Antibody Fv variants against a Bacteroidota HTH hxlR-type protein

The starting design was an antibody Fv modelled against the helices and adjoining loops of an HTH hxlR-type domain-containing protein from Bacteroidota.

Target: MPSCPGNSPKSQYQAVRDTLEVISGRWKLLILAALFMRPFRFRELSREIGITPRMLAKELQELAQHQLVSRTVCDTRPITVEYACTAHSRTLLPVVQAMSDWGYQHHEVVVGQKRADDPAHLLQSAAK

Starting design: VH: QVQLQESGPGLVKPSQTLSLTCSFSGFSLSRLLSGVGWIRQPSGKGLEWLAYIYPRDLKGYNPSLKSRLTISKDTSKNQVSLKITSVTAADTAVYFCARVIARYLDYWGQGTLVTVSS VL: DIQMTQSTSSLSASVGDRVTITCRASQRIDGYLAWYQQKPGKAVKLLIYYGDKLQSGVPSRFSGSGSGTDYTLTISSLQQEDFATYFCQQSYTSSWTFGQGTKLEIK

In silico complex, binder last:
Amino acid sequence: MPSCPGNSPKSQYQAVRDTLEVISGRWKLLILAALFMRPFRFRELSREIGITPRMLAKELQELAQHQLVSRTVCDTRPITVEYACTAHSRTLLPVVQAMSDWGYQHHEVVVGQKRADDPAHLLQSAAK
Amino acid sequence: QVQLQESGPGLVKPSQTLSLTCSFSGFSLSRLLSGVGWIRQPSGKGLEWLAYIYPRDLKGYNPSLKSRLTISKDTSKNQVSLKITSVTAADTAVYFCARVIARYLDYWGQGTLVTVSS
Amino acid sequence: DIQMTQSTSSLSASVGDRVTITCRASQRIDGYLAWYQQKPGKAVKLLIYYGDKLQSGVPSRFSGSGSGTDYTLTISSLQQEDFATYFCQQSYTSSWTFGQGTKLEIK
């Protein structure tokens, strides 16, 4: 049987694959986006992004393993725990913003109209 | 193209509520990571952060003033409002609004002076 | 709250000087630090974010450095338009605080 030349993705795609291994799934970038705005307590974060507590605990553990979130026990009464993005995680801020921007454009293409909260929709009167 | 402008009463009597409005253009509060913050500066003094608001009503308040502050938004009008209750002479300051991008204040309004007269 | 201390409230310098303004946080802030410039009659201007990132449109003579608790704004060759008050700000926590400011005056 003839062998086909492989389309091996050695170095040309490897950086993107490395990124996907860190941020894949439906929740990791949403969690980071919330934490870019401020620190959250666990249940606040669960409610903000609409993730179950069980799934959030798993996702936060994986993000912590990649040094993207940190956990702080606050000396308050009662004791509180806050989650925050690390200095390393803020390098993903442009990526998250680009994904959001593209999502609005994609929605318009597929649905045929802008989302009600689309920034471009709200800025239409400023043209020229 | 991002512009913000504060409007307020100029003069407020002690014990009344101070109401401020930030009107802005060139961006929307519906965009991820974008917000509006309020900062004040008494004459000859430093800057004091008051509050911020992001999309979905994610808010923060200066803890020393929290009981007196209320921040709100009207996304369709591109406006953010701040109320400060029970004002005193210590609330006399120039009040600024500014765009927040992921915790930094990248565009500021010119400020509006509010005097609390005794 | 995290206190931000600018130990120098006023600094005199001449056009062409290299100027350094320092800011110290009462605890580590992981580079969540910004520098702002304020001139009378002008809108406040963001210079530096994330400790060392230059805001778009800000001249390259401005730079930021530091980590942990100690941060520095540097102006490599002072220009006439750089005489202003400079504030640092932390945003590590949800309670943002500013330093008290450093006024840069003509010598």

All structures and outcomes here were computed, so experiments might show something different. Binder residues carry H: (heavy) or L: (light), target residues have no prefix, and numbering is sequential along each chain.

At the start, H:Leu32 and H:Leu33 covered a hydrophobic patch around Ala33, Phe36 and Leu93. CDR-H2 lay over Met37, Arg38 and Phe40, and H:Arg103 hydrogen-bonded to the backbone of Leu35 and Phe36. Salt bridges joined H:Arg31 to Asp101 and H:Arg56 to Glu48, while the light chain gathered around Arg90. This design was the first reference, the running best against which a mutant was compared.

1. H:I101Y was predicted to stabilize the complex. In CDR-H3, H:Ile101 had made no lasting contact with the target, whereas tyrosine hydrogen-bonded to Gln97. Its longer reach and polar tip probably suited this helical glutamine. Elsewhere, L:Ser94 met Pro39 and H:Leu33 left Ala33. The mutant became the reference.

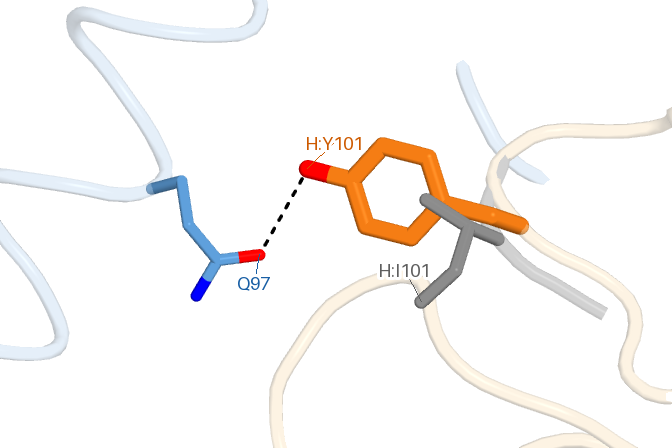
H:I101Y beside Gln97, with the old side chain in gray, the new one in orange and the target in blue. Here and below, any dashes link polar atoms that lie close in one sampled model; the text goes by what most predictions agree on, which may be fewer bonds.

2. H:R56Y + L:Y50D scored below the reference. In CDR-H2, tyrosine traded the arginine's salt bridge and backbone hydrogen bond with Glu48 for hydrogen bonds to Tyr104 and Asp117. In CDR-L2, aspartate formed a salt bridge with Arg90 but gave up the ring's packing against Leu93. H:Arg103 also came close to the like-charged Arg90. The new polar contacts apparently did not repay these costs, and neither swap was kept.

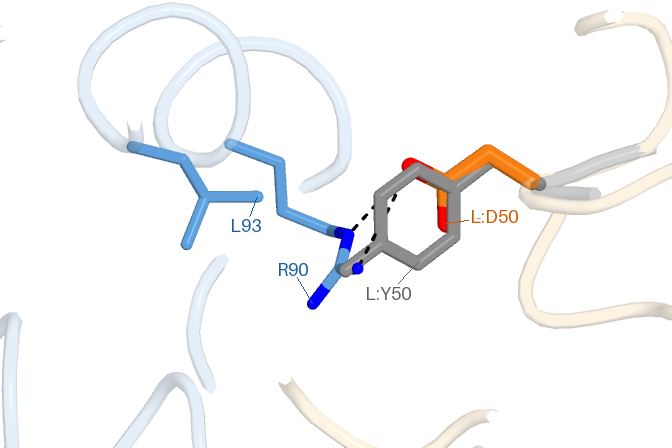
L:Y50D with target residues Arg90 and Leu93.

3. H:G60D + L:D30E was predicted to bind more tightly. Where the CDR-H2 glycine had lacked a steady partner, H:Asp60 formed a salt bridge with Arg38, which also gained a hydrogen bond from H:Tyr52. L:Glu30 in CDR-L1 simply kept the bond from its own backbone to Arg90. The new charge pair seemed the likelier cause, although the swaps were not tested separately. Both were carried forward.

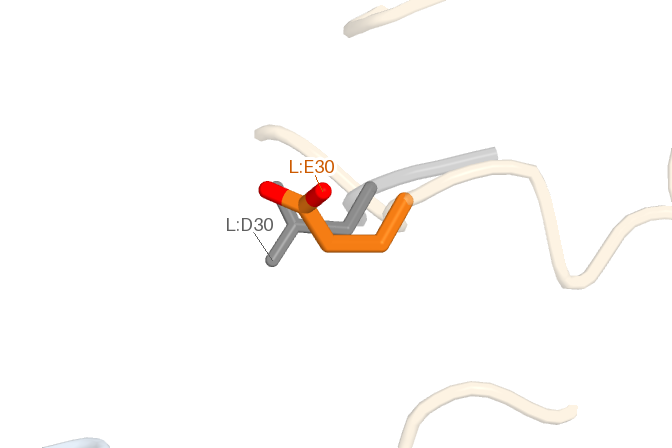
L:D30E, with no target residue near enough to be drawn.

4. H:D60P was far less likely to bind, by the model, and was dropped. The mutant could not be placed reliably on the target, so its contacts were unknown. Proline removed the charge that had paired with Arg38, and its ring may also have strained the CDR-H2 backbone.

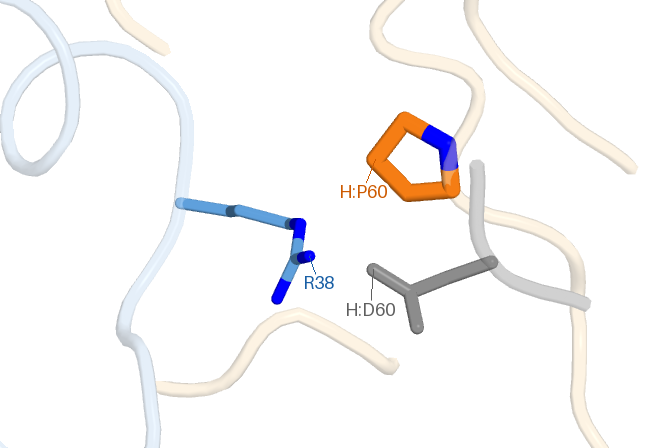
H:D60P with target residue Arg38.

5. H:L33P + L:Y32S was predicted to destabilize the complex. Proline in CDR-H1 still lay against Phe36 and Leu93, but the small serine in CDR-L1 lost both the tyrosine's packing against Arg90 and its hydrogen bond to the Cys85 backbone. The binder also shifted, losing contacts with Tyr104, Asp117 and Pro119. A stiffened loop or the missing aromatic ring could have been responsible. The reference stood.

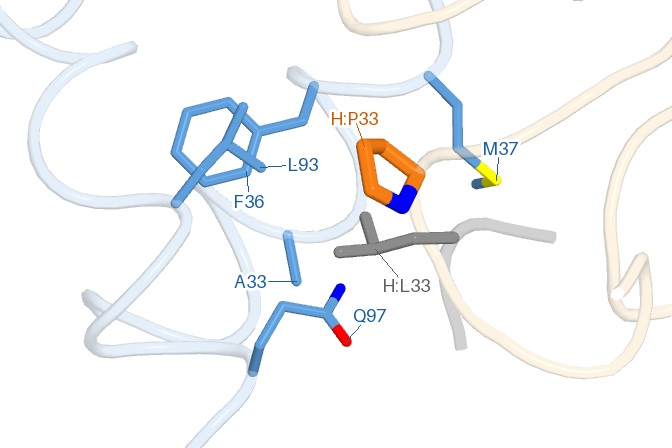
H:L33P among Ala33, Phe36, Met37, Leu93 and Gln97.

6. H:S30R scored about level with the reference and was not adopted. Arginine rested against Asp117 as the CDR-H1 serine had, without forming a salt bridge. H:Leu33 regained Ala33 while H:Ser28 lost Pro119. Merely placing a positive charge near this loop aspartate seemed to add little.

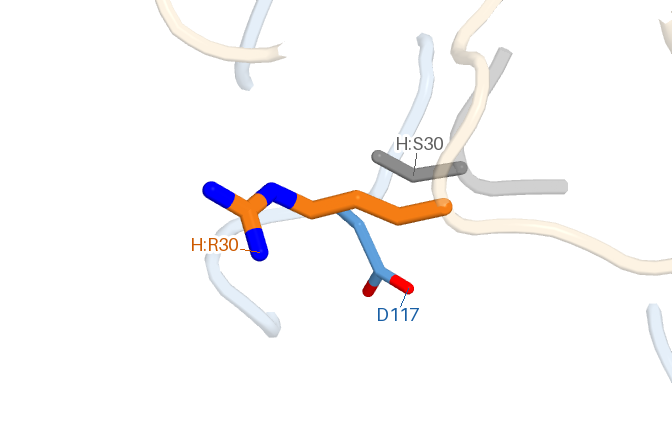
H:S30R next to target residue Asp117.

7. With L:Y32Q, the Fv was predicted to bind more weakly. Glutamine preserved the hydrogen bond to the Cys85 backbone but no longer lay against Arg90. This suggested that the tyrosine's value lay in its ring, a flat surface well suited to an arginine side chain. Tyrosine stayed.

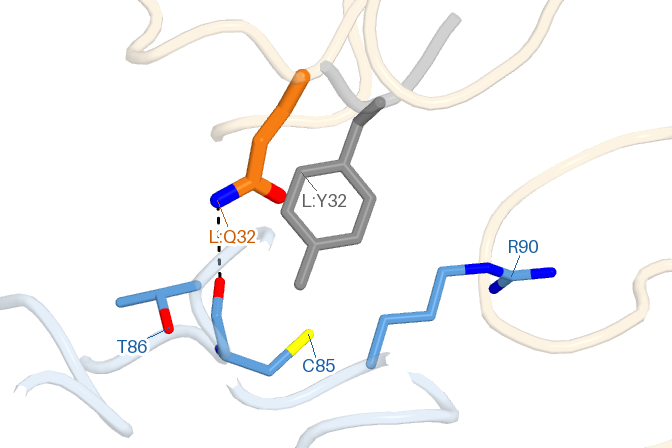
L:Y32Q with Cys85, Thr86 and Arg90.

8. L:Y92A scored far below the reference. The CDR-L3 tyrosine had hydrogen-bonded to Thr72 on a target strand, while alanine only grazed Pro39, Thr72 and Glu82. The heavy chain was affected too: H:Tyr52 lost Arg38, and H:Tyr54 lost its bond to the Met37 backbone. A large side chain here may have helped seat both chains. The swap was discarded.

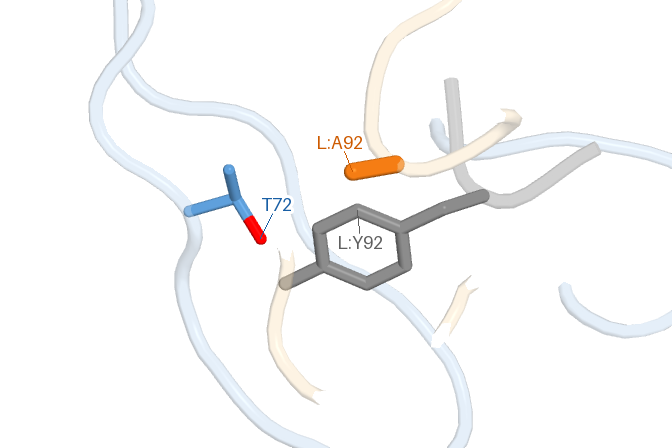
L:Y92A with target residue Thr72.

9. H:F27H + L:S94D left the Fv much less likely to bind, by the model. H:Phe27 in CDR-H1 had held no steady target contact, and L:Ser94 in CDR-L3 had only brushed Arg38 and Pro39. No dependable pose emerged, so contacts did not explain the result. The phenylalanine may have supported its own loop, or the aspartate may have been poorly accommodated. Neither swap was retained.

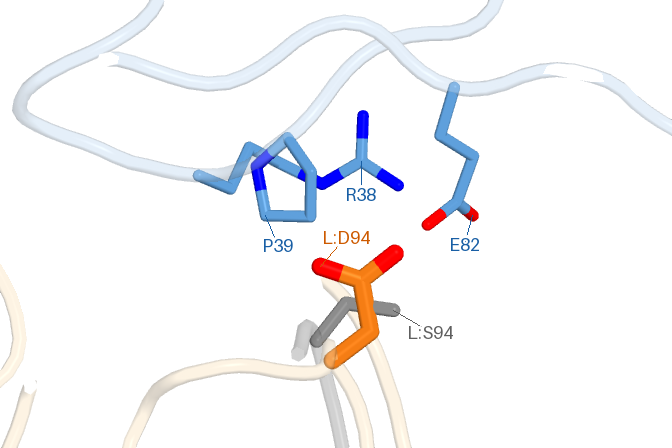
L:S94D laid onto the earlier design's pose, with Arg38, Pro39 and Glu82.

10. L:Y92N was predicted to destabilize the complex severely. Asparagine kept the hydrogen bond to Thr72, yet H:Tyr52 again lost Arg38 and H:Tyr54 its bond to the Met37 backbone. The Thr72 bond alone was evidently not enough, which pointed to side-chain size or reach. The reference was unchanged.

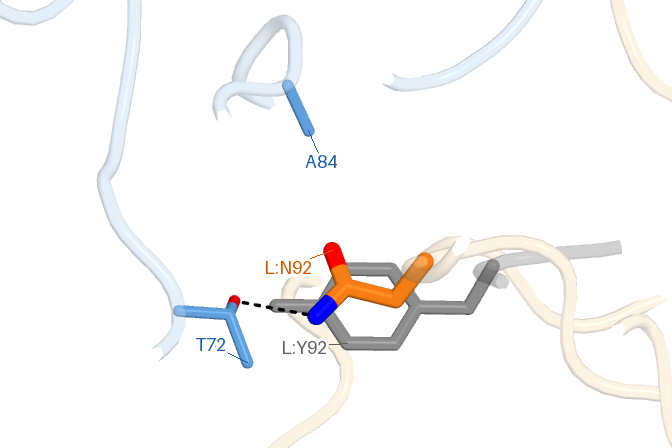
L:Y92N with Thr72 and Ala84.

11. H:L32E + H:L58N was predicted to bind far more weakly and was set aside. H:Leu32 in CDR-H1 had touched Ala33, and H:Leu58 in CDR-H2 had nestled against Met37, Arg38 and Phe40. The model found no convincing placement for the mutant. Polar side chains were probably a poor match for these largely nonpolar contacts, though the share of each swap was unknown.

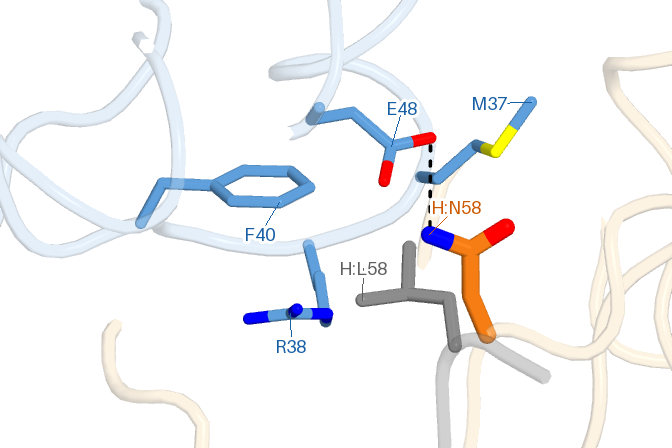
H:L58N with Met37, Arg38, Phe40 and Glu48.

12. H:S34Y scored above the reference and replaced it. The CDR-H1 serine had made no consistent target contact, and tyrosine only skimmed Gln97. H:Leu32 moved from Ala33 to Met37, while H:Ser28 lost Pro119 and H:Tyr52 lost its hydrogen bond to Arg38. These changes did not clearly explain the gain; the ring may have filled space between the binder's own loops.

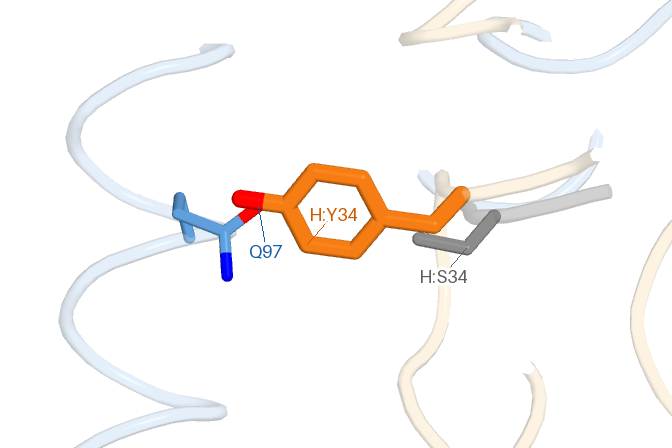
H:S34Y with target residue Gln97.

13. H:S30T + H:R31N was predicted to destabilize the complex greatly. In CDR-H1, H:Ser30 had hydrogen-bonded to Asp117, which threonine hardly reached. H:Arg31 had paired with Asp101 and leaned on Tyr104, and the shorter, neutral asparagine did neither. The binder shifted, and H:Arg56 lost its bond to the Glu48 backbone. The missing salt bridge was a plausible cause but was not isolated. Both swaps were dropped.

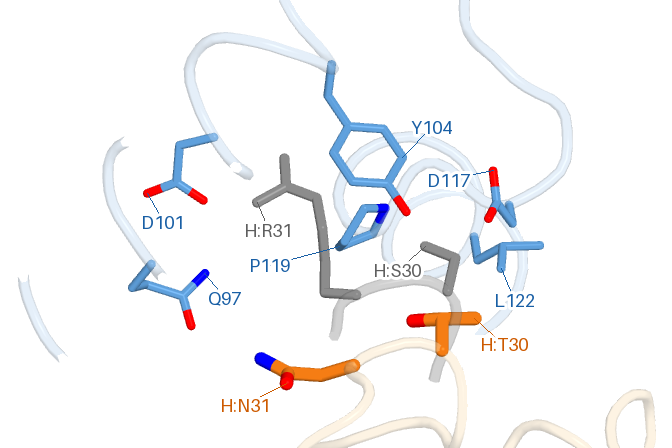
H:S30T + H:R31N with target residues including Asp101, Tyr104 and Asp117.

14. L:Y92H + L:T93I scored far below the reference, which was kept. Both CDR-L3 positions made only glancing contacts around Pro39, before and after. The pose moved, however: H:Leu32 left Met37, H:Tyr54 lost its bond to that residue's backbone, and H:Tyr101 came off Leu93. This resembled the earlier results with smaller residues in place of L:Tyr92, although the isoleucine could also have contributed.

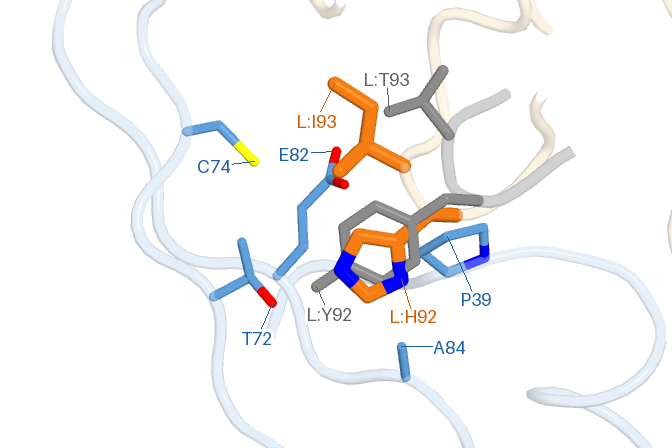
L:Y92H + L:T93I with Pro39, Thr72, Cys74, Glu82 and Ala84.

15. H:L33M + H:Y34E was less likely to bind, by the model. Methionine kept the leucine's contacts with Phe36, Leu93 and Gln97 and added Met37, while glutamate lost the tyrosine's faint touch on Gln97. Packing also disappeared between H:Ser30 and Asp117, H:Arg31 and Tyr104, and H:Ala102 and Leu93. Exchanging a ring for a charge beside the hydrophobic patch may have unsettled CDR-H1, but methionine could not be cleared. Neither swap went forward.

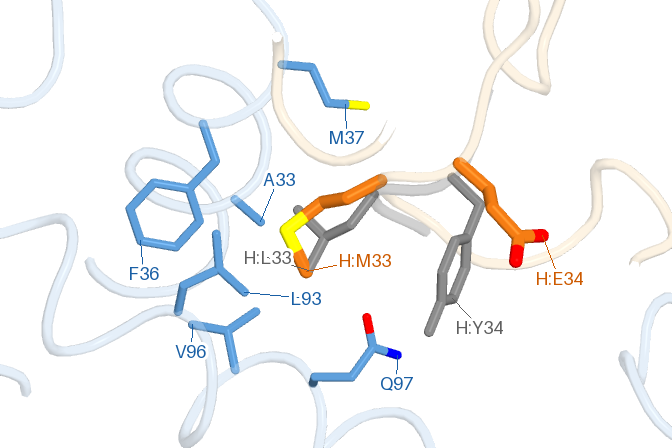
H:L33M + H:Y34E with target residues including Phe36, Met37, Leu93 and Gln97.

16. L:Y32F was predicted to bind about as tightly as the reference. Lacking the hydroxyl, phenylalanine lost the hydrogen bond to the Cys85 backbone but lay against both Cys85 and Arg90. Glutamine had kept that bond and scored lower, so the ring appeared to be the useful part. The reference retained tyrosine.

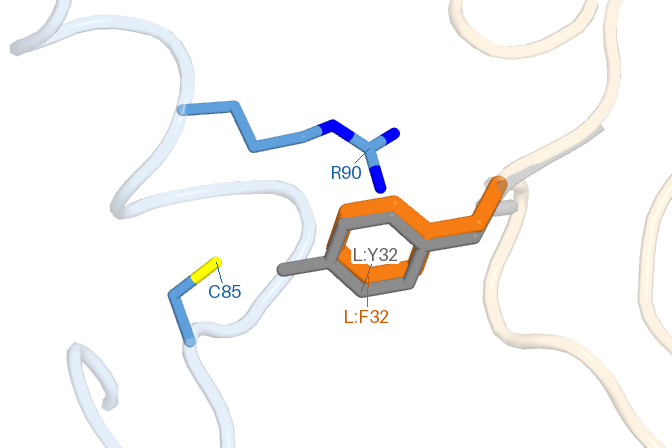
L:Y32F with Cys85 and Arg90.

17. L:Y92R left the predicted stability about the same and was not adopted. In this reference, tyrosine only brushed Pro39 and Thr72, whereas arginine hydrogen-bonded to Thr72 and formed a salt bridge with Glu82. Its length and charge pairing may have made up for the ring in a way the smaller replacements could not.

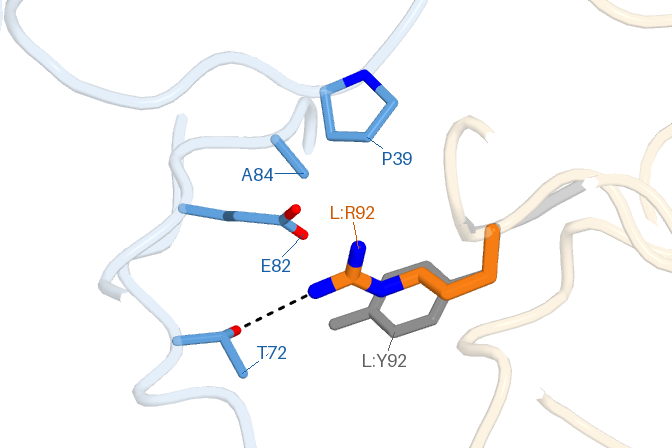
L:Y92R with Pro39, Thr72, Glu82 and Ala84.

The best design overall was mutant 12, which carried H:S34Y + H:G60D + H:I101Y + L:D30E. It scored far above the start, and its interface was modelled with confidence.

Final design: VH: QVQLQESGPGLVKPSQTLSLTCSFSGFSLSRLLYGVGWIRQPSGKGLEWLAYIYPRDLKDYNPSLKSRLTISKDTSKNQVSLKITSVTAADTAVYFCARVYARYLDYWGQGTLVTVSS VL: DIQMTQSTSSLSASVGDRVTITCRASQRIEGYLAWYQQKPGKAVKLLIYYGDKLQSGVPSRFSGSGSGTDYTLTISSLQQEDFATYFCQQSYTSSWTFGQGTKLEIK

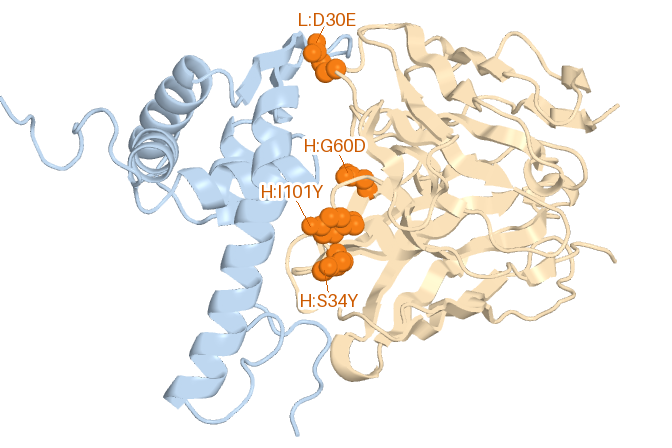
The whole final complex, with the target in pale blue, the binder in pale orange and side chains that differ from the start as orange spheres.

The predictions favored a hydrophobic center surrounded by matched charges. H:Leu33, H:Tyr101 and H:Ala102 covered the Phe36 and Leu93 patch, with the tyrosine also bonding to Gln97, while H:Leu32 and H:Leu58 covered Met37, Arg38 and Phe40. Around them, H:Arg31 paired with Asp101, H:Arg56 with Glu48, H:Asp60 with Arg38 and the framework residue H:Lys73 with Asp118. H:Tyr54 and H:Arg103 held the target backbone from Leu35 to Met37.

On the light chain, the model preferred aromatic rings against Arg90, supplied by L:Tyr50 and L:Tyr32, with phenylalanine serving about equally at the latter. It also favored a large residue, tyrosine or arginine, at L:92 and tyrosine at H:34, even though both tyrosines made little direct contact in the final design.

The predictions argued against shrinking L:Tyr92, removing the ring of L:Tyr32 or putting proline at H:60. Less directly, since the evidence came from paired swaps, they also argued against making the interface leucines polar or giving up the salt-bridging arginines.